Client: A lone tyrosine stands out at this site, on a strand beside a helix. The target is an ACT domain-containing protein from Streptomyces.

Target sequence: MEHIRLTVTLRPGHGTLARLATTLNNHHVRDLAYTSAPADTARAVVHVPLPDAVRAQHKLRRMVDVIDVTLD

The starting design is a 90-residue minibinder: QSLLAQYKNSKEVKAKLRELYEKFAKTGSVRAMLQFFKLMDELIEAVAKDPNAAGGLSLKEAQKMYDDYAEEFAKAFKAHGGKASSKDDQ

The two are predicted to dock like this:
Amino acid sequence: MEHIRLTVTLRPGHGTLARLATTLNNHHVRDLAYTSAPADTARAVVHVPLPDAVRAQHKLRRMVDVIDVTLD
Amino acid sequence: QSLLAQYKNSKEVKAKLRELYEKFAKTGSVRAMLQFFKLMDELIEAVAKDPNAAGGLSLKEAQKMYDDYAEEFAKAFKAHGGKASSKDDQ
Repeated sequence: MEHIRLTVTLRPGHGTLARLATTLNNHHVRDLAYTSAPADTARAVVHVPLPDAVRAQHKLRRMVDVIDVTLD
Repeated sequence: QSLLAQYKNSKEVKAKLRELYEKFAKTGSVRAMLQFFKLMDELIEAVAKDPNAAGGLSLKEAQKMYDDYAEEFAKAFKAHGGKASSKDDQ
């Protein structure tokens, strides 16, 4: 099954990983990485099946912590 | 449709949450992590709408469980190199 990468730029904070997991809990996530990024931000990289990508992007963009979500 | 509907009482839900956390902590399973937060999300929502939904678990208790586990997940996630994967059955 083809997967697409979502790159999520976030404000780092308490509970951000938990909110990411809560937001994505109904998608077939293959993997999730979460790390610090430049300018006091955090970055999450998530792989989801291609059919899930746009819905997952919309859900992630509604998170208070999320600055940006891009698809590759 | 609901994961919560599979459990008869708060003791069973707590045991399943613990099981999912332990699997994530041991293996880095992204599936276990997502199932954990799905069940936790359902529990909090159910208790917020109906105080009797989870057989004696208050909203305050459910929110504390979420906060405590969120902190433990962050530690365990860091211990797995900041990654969770579906290849945890190896």

Consultant: Structures and outcomes here are all computed, so each verdict reflects a prediction and no experiment. Every mutant is built on the running best and compared with it.

Client: What about F37L with A84S? The binder's Phe37 rests on Ala18 and Ala21 of the target helix, and its Ala84 pairs backbones with target Leu32.

Consultant: Predicted binding is far weaker, with no reliable placement of the binder. Leucine may cover those small alanines poorly, but either substitution could be responsible.

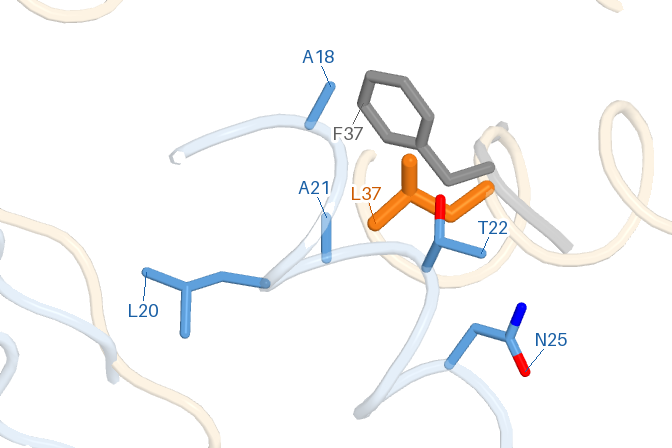
F37L near target Ala18, Ala21 and Thr22, with the old side chain gray, the new one orange and target residues blue. Each close-up shows one of several predicted models, with close polar atoms joined by dashes; the text counts only contacts that most of the models share.

Client: And F37H with D41S? Asp41, a turn along from Phe37 on the binder's second helix, touches target Thr22.

Consultant: This mutant ranks lower. His37 still meets both alanines, but Ser41 only grazes Thr22, and binder Met33 loses target Ala21. A polar ring may suit this nonpolar patch less well, though the effects can't be separated.

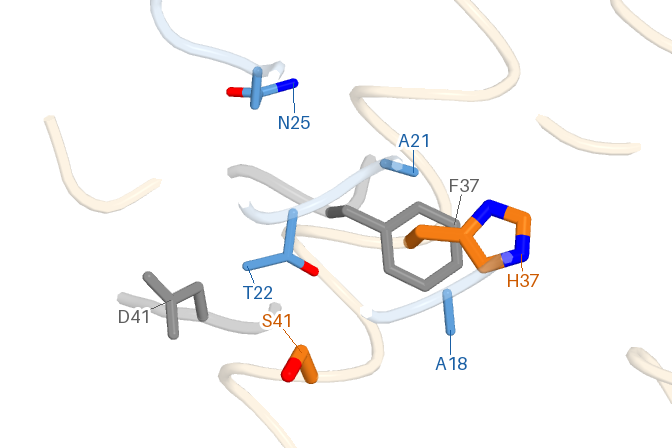
F37H and D41S beside target Ala18, Ala21, Thr22 and Asn25.

Client: Suppose F37N comes with A70M, where the third helix skims target Ala18?

Consultant: The predicted effect is strongly negative, and no dependable pose emerges. Losing the ring or crowding position 70 might explain it. The starting design remains the running best.

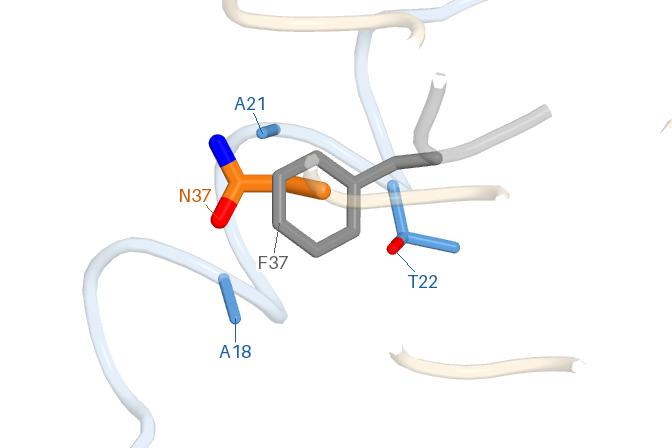
F37N facing target Ala18, Ala21 and Thr22.

Client: What does M33L do alone? Met33 lies against target Ala21.

Consultant: It is predicted to improve binding and is carried forward. Leu33 keeps Ala21 and adds target Leu17, although binder Phe77 loses target Leu32. The branched side chain probably fits this hydrophobic surface more snugly.

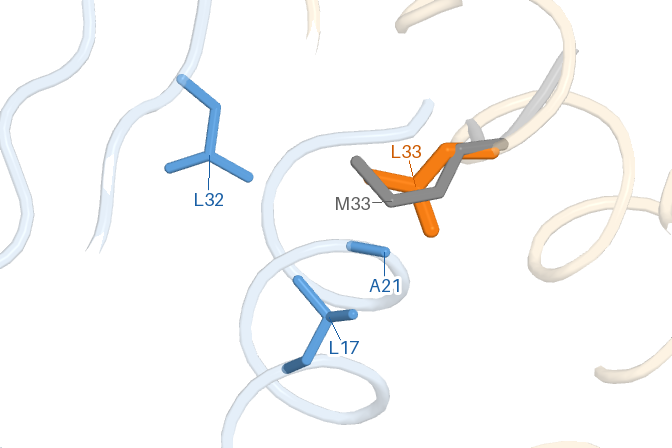
M33L among target Leu17, Ala21 and Leu32.

Client: How about V30I with A74D? Val30 contacts target Val29, while Ala74 brushes target Leu17.

Consultant: The modelled interaction gets stronger, so both join the running best. Ile30 stays on Val29, and Asp74 hydrogen-bonds to the backbone of target Gly15. A carboxylate suits exposed backbone near a helix's start, but isoleucine's extra bulk may also contribute.

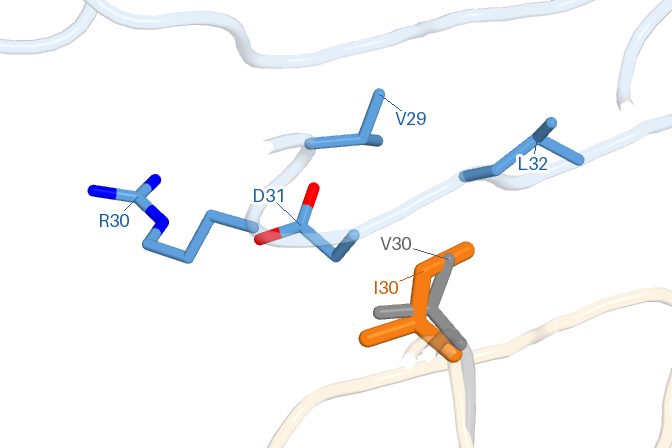
V30I beside target Val29, Arg30, Asp31 and Leu32.

Client: Would F37Y change things, given Phe37's place over the two target alanines?

Consultant: Predicted binding is about the same, and Phe37 stays. Tyr37 covers both alanines and its backbone hydrogen-bonds to target Asn25, while binder Tyr66 bonds to target Thr22. The shared ring presumably does the main work.

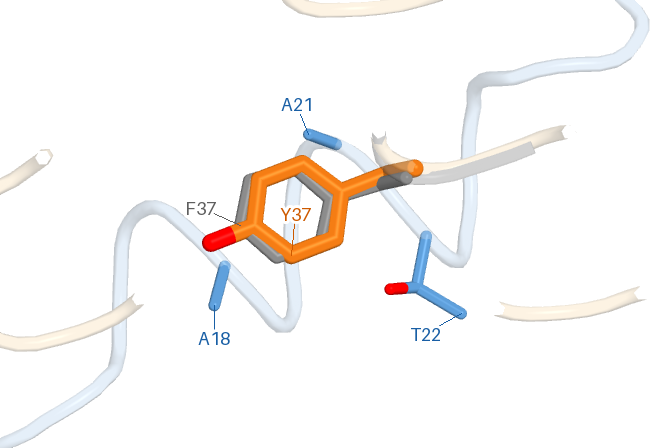
F37Y over target Ala18, Ala21 and Thr22.

Client: What happens with F77A? Phe77, on the third helix, contacts target Leu17 and Tyr34.

Consultant: The mutant ranks much lower. Ala77 retains Leu17 but no longer reaches Tyr34, and other contacts rearrange. The large ring likely bridges the target's helix and strand, a gap too wide for a methyl group.

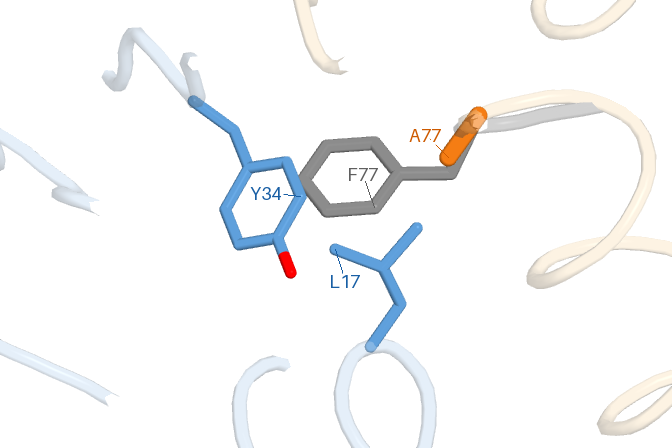
F77A with target Leu17 and Tyr34.

Client: And L34V? The binder's Leu34 touches target Ala21, Leu24, Asn25 and Val29.

Consultant: It is predicted to impair binding severely. Val34 keeps only Asn25. Though still hydrophobic, valine seems too short to reach the nonpolar residues around the end of the target helix.

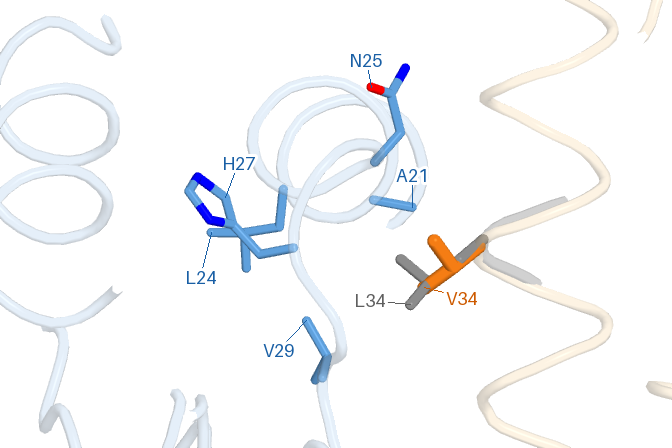
L34V near target Ala21, Leu24, Asn25 and Val29.

Client: Take D74N with G82L. Asp74 bonds to target Gly15, and Gly82, in a loop, pairs backbones with target Tyr34.

Consultant: The modelled interaction gets much weaker. Leu82 keeps the pairing and leans on Tyr34, but Asn74 loses the Gly15 bond and binder Leu33 leaves target Leu17. The charge at 74 may matter, or the loop may need glycine's flexibility.

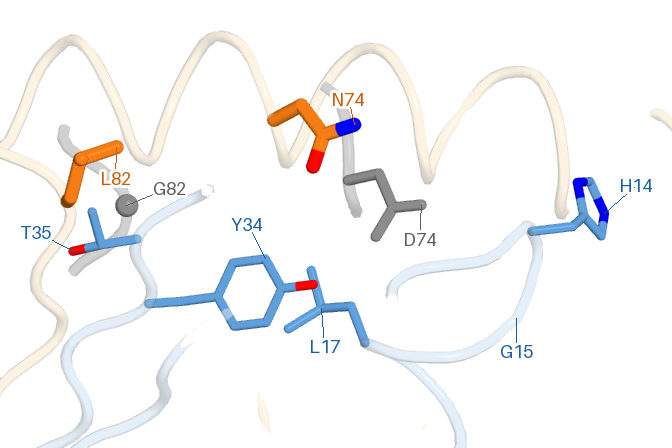
G82L and D74N with target His14, Gly15, Leu17 and Tyr34.

Client: What of L33Y, where leucine sits on target Leu17 and Ala21?

Consultant: The predicted effect is neutral, so Leu33 remains. Tyr33 contacts both and hydrogen-bonds to their backbone. However, binder Asp74 loses its Gly15 bond, and binder Leu34 loses target Leu24 and Asn25. Gains and losses plausibly cancel.

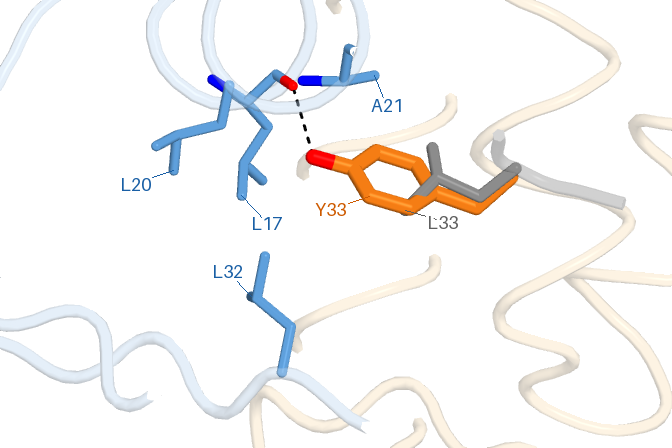
L33Y among target Leu17, Leu20, Ala21 and Leu32.

Client: Consider F73K with A84K. Phe73 lightly touches target Leu17, and Ala84 pairs with target Leu32.

Consultant: Predicted binding is much weaker, and the binder's position becomes uncertain. Charged side chains may be unwelcome beside these leucines, or losing Phe73 may unsettle the binder's fold.

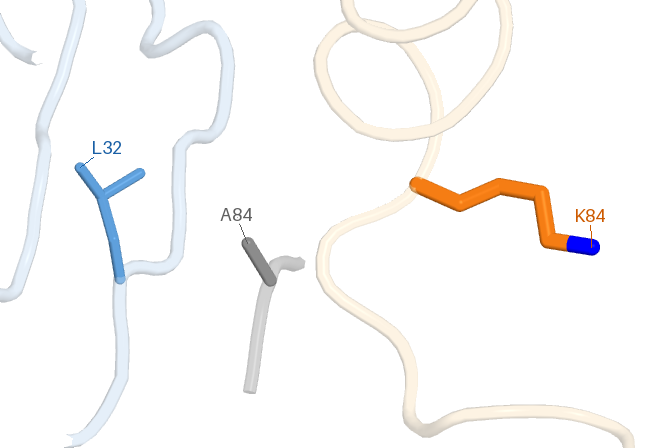
A84K next to target Leu32.

Client: And I30L with D41S? Ile30 rests on target Val29, and Asp41 on target Thr22.

Consultant: That ranks far lower. Leu30 spreads across target Val29, Arg30 and Asp31, while Ser41 hardly reaches Thr22. Leucine's shape may push it toward charged neighbours, but its effect isn't isolated.

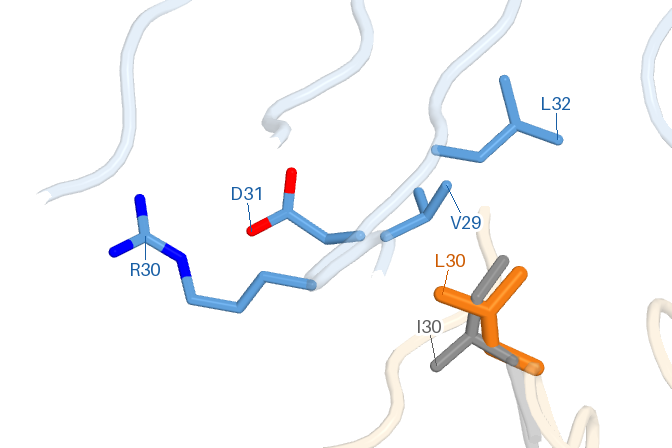
I30L alongside target Val29, Arg30, Asp31 and Leu32.

Client: What if D41S accompanies A84I, replacing the Thr22 contact residue and the alanine paired with target Leu32?

Consultant: The predicted effect is positive, and this becomes the running best. Ser41 hydrogen-bonds to target Asn25. Ile84 nestles against target Leu17 and Tyr34 and now pairs backbones with Tyr34, so the strand has shifted register. Binder Phe24 gains Leu17, and Ile30 moves from target Val29 to Leu32. Isoleucine favors strands and may anchor this arrangement, although neither substitution appears alone.

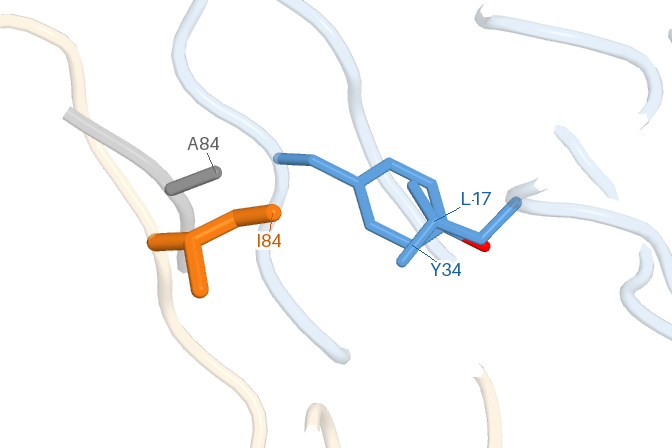
A84I with target Leu17 and Tyr34.

Client: How does F24I fare? Phe24 reaches target Leu17 from the first helix.

Consultant: The modelled interaction gets far weaker. Ile24 makes no lasting target contact, and binder Ile84 loses its packing against target Leu17 and Tyr34. The ring probably supports the whole hydrophobic cluster.

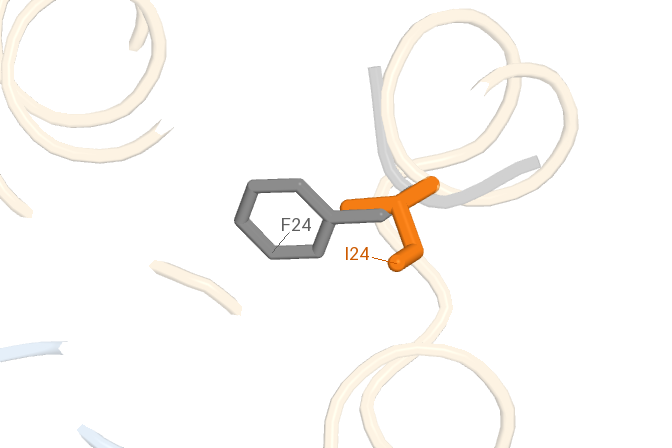
F24I, with no target residue near enough to be drawn.

Client: And S41E, at the serine bonded to target Asn25?

Consultant: It is predicted to impair binding greatly. Glu41 keeps that bond, and binder Lys38 gains one to target Asn26. Farther off, binder Lys83 and Ser85 lose target Thr35 and Ala33. The longer side chain might displace the binder, but local contacts don't explain the drop.

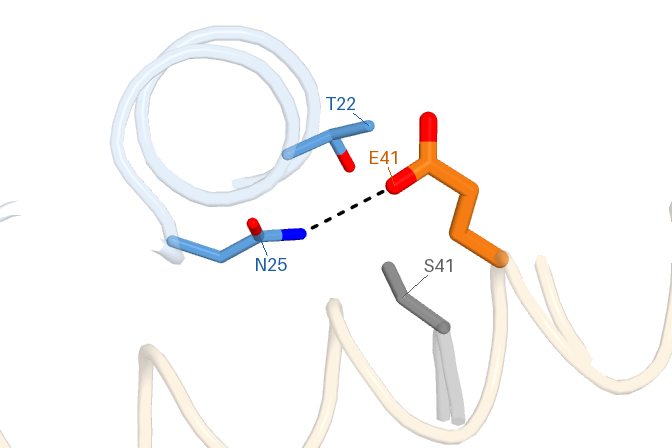
S41E near target Thr22 and Asn25.

Client: What about A70E? Ala70 only just reaches target Gly15 and Ala18.

Consultant: The predicted effect is heavily negative. Glu70 presses on both and hydrogen-bonds to target His14. Yet binder Tyr66 loses target Ala18 and Thr22, and Ser41 loses target Asn25. Extra bulk here may wedge the helices away from the target.

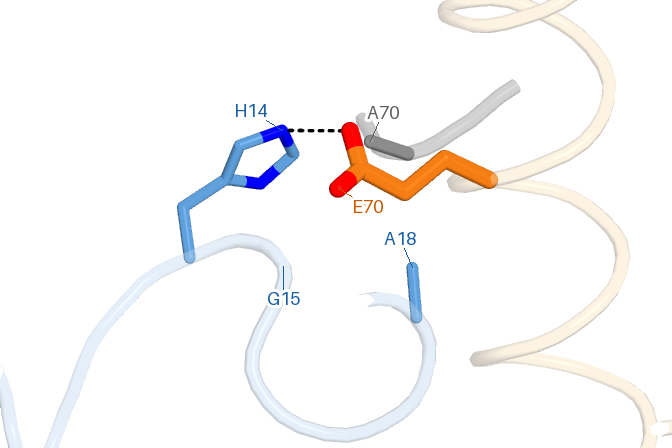
A70E beside target His14, Gly15 and Ala18.

Client: And I84W with S86K? Ile84 contacts target Leu17 and Tyr34, while Ser86 touches target Asp31 and bonds to target Leu32 through both backbone and side chain.

Consultant: Predicted binding is far weaker. The backbone pairing survives, but Trp84 packs against Leu32 instead, and Lys86 loses the side-chain bond and the Asp31 contact. Tryptophan may be too bulky, or serine's hydroxyl may be missed.

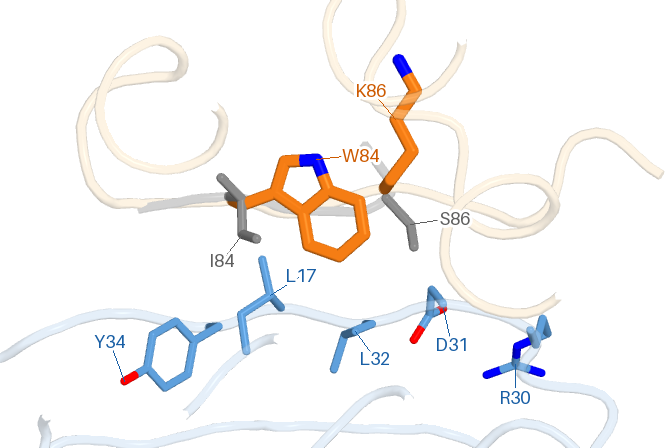
I84W and S86K with target Leu17, Asp31, Leu32 and Tyr34.

Client: Which design comes out best overall?

Consultant: The one carrying V30I, M33L, D41S, A74D and A84I. It ranks far higher than the start, with a confidently predicted interface.

Its sequence is: QSLLAQYKNSKEVKAKLRELYEKFAKTGSIRALLQFFKLMSELIEAVAKDPNAAGGLSLKEAQKMYDDYAEEFDKAFKAHGGKISSKDDQ

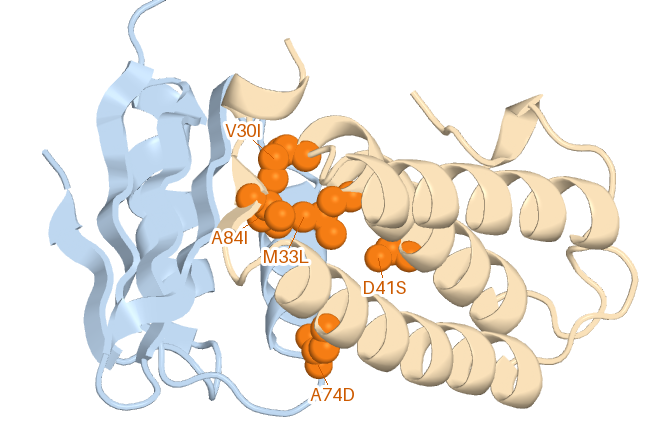
The final complex, with the target pale blue, the binder pale orange and side chains that differ from the start as orange spheres.

Client: So what does this target want from a binder?

Consultant: The predictions favor a hydrophobic cluster around target Leu17, supplied by binder Phe24, Leu33, Phe77 and Ile84, with the last two also meeting target Tyr34. They favor phenylalanine or tyrosine at binder position 37 over the target's alanines, and leucine's reach at 34.

Binder residues 82 to 86 pair along the target strand. Around the edges, the best design uses short polar side chains, Ser41 for target Asn25 and Asp74 for target Gly15, and puts Ile30 on target Leu32, though each arrived with another substitution.

The predictions argue against shrinking binder positions 24, 34 or 77, and against glutamate at 41 or 70. Less certainly, they disfavor nonaromatic residues at 37 and lysine or tryptophan at 84. A new hydrogen bond seems to offer little when it costs the surrounding fit.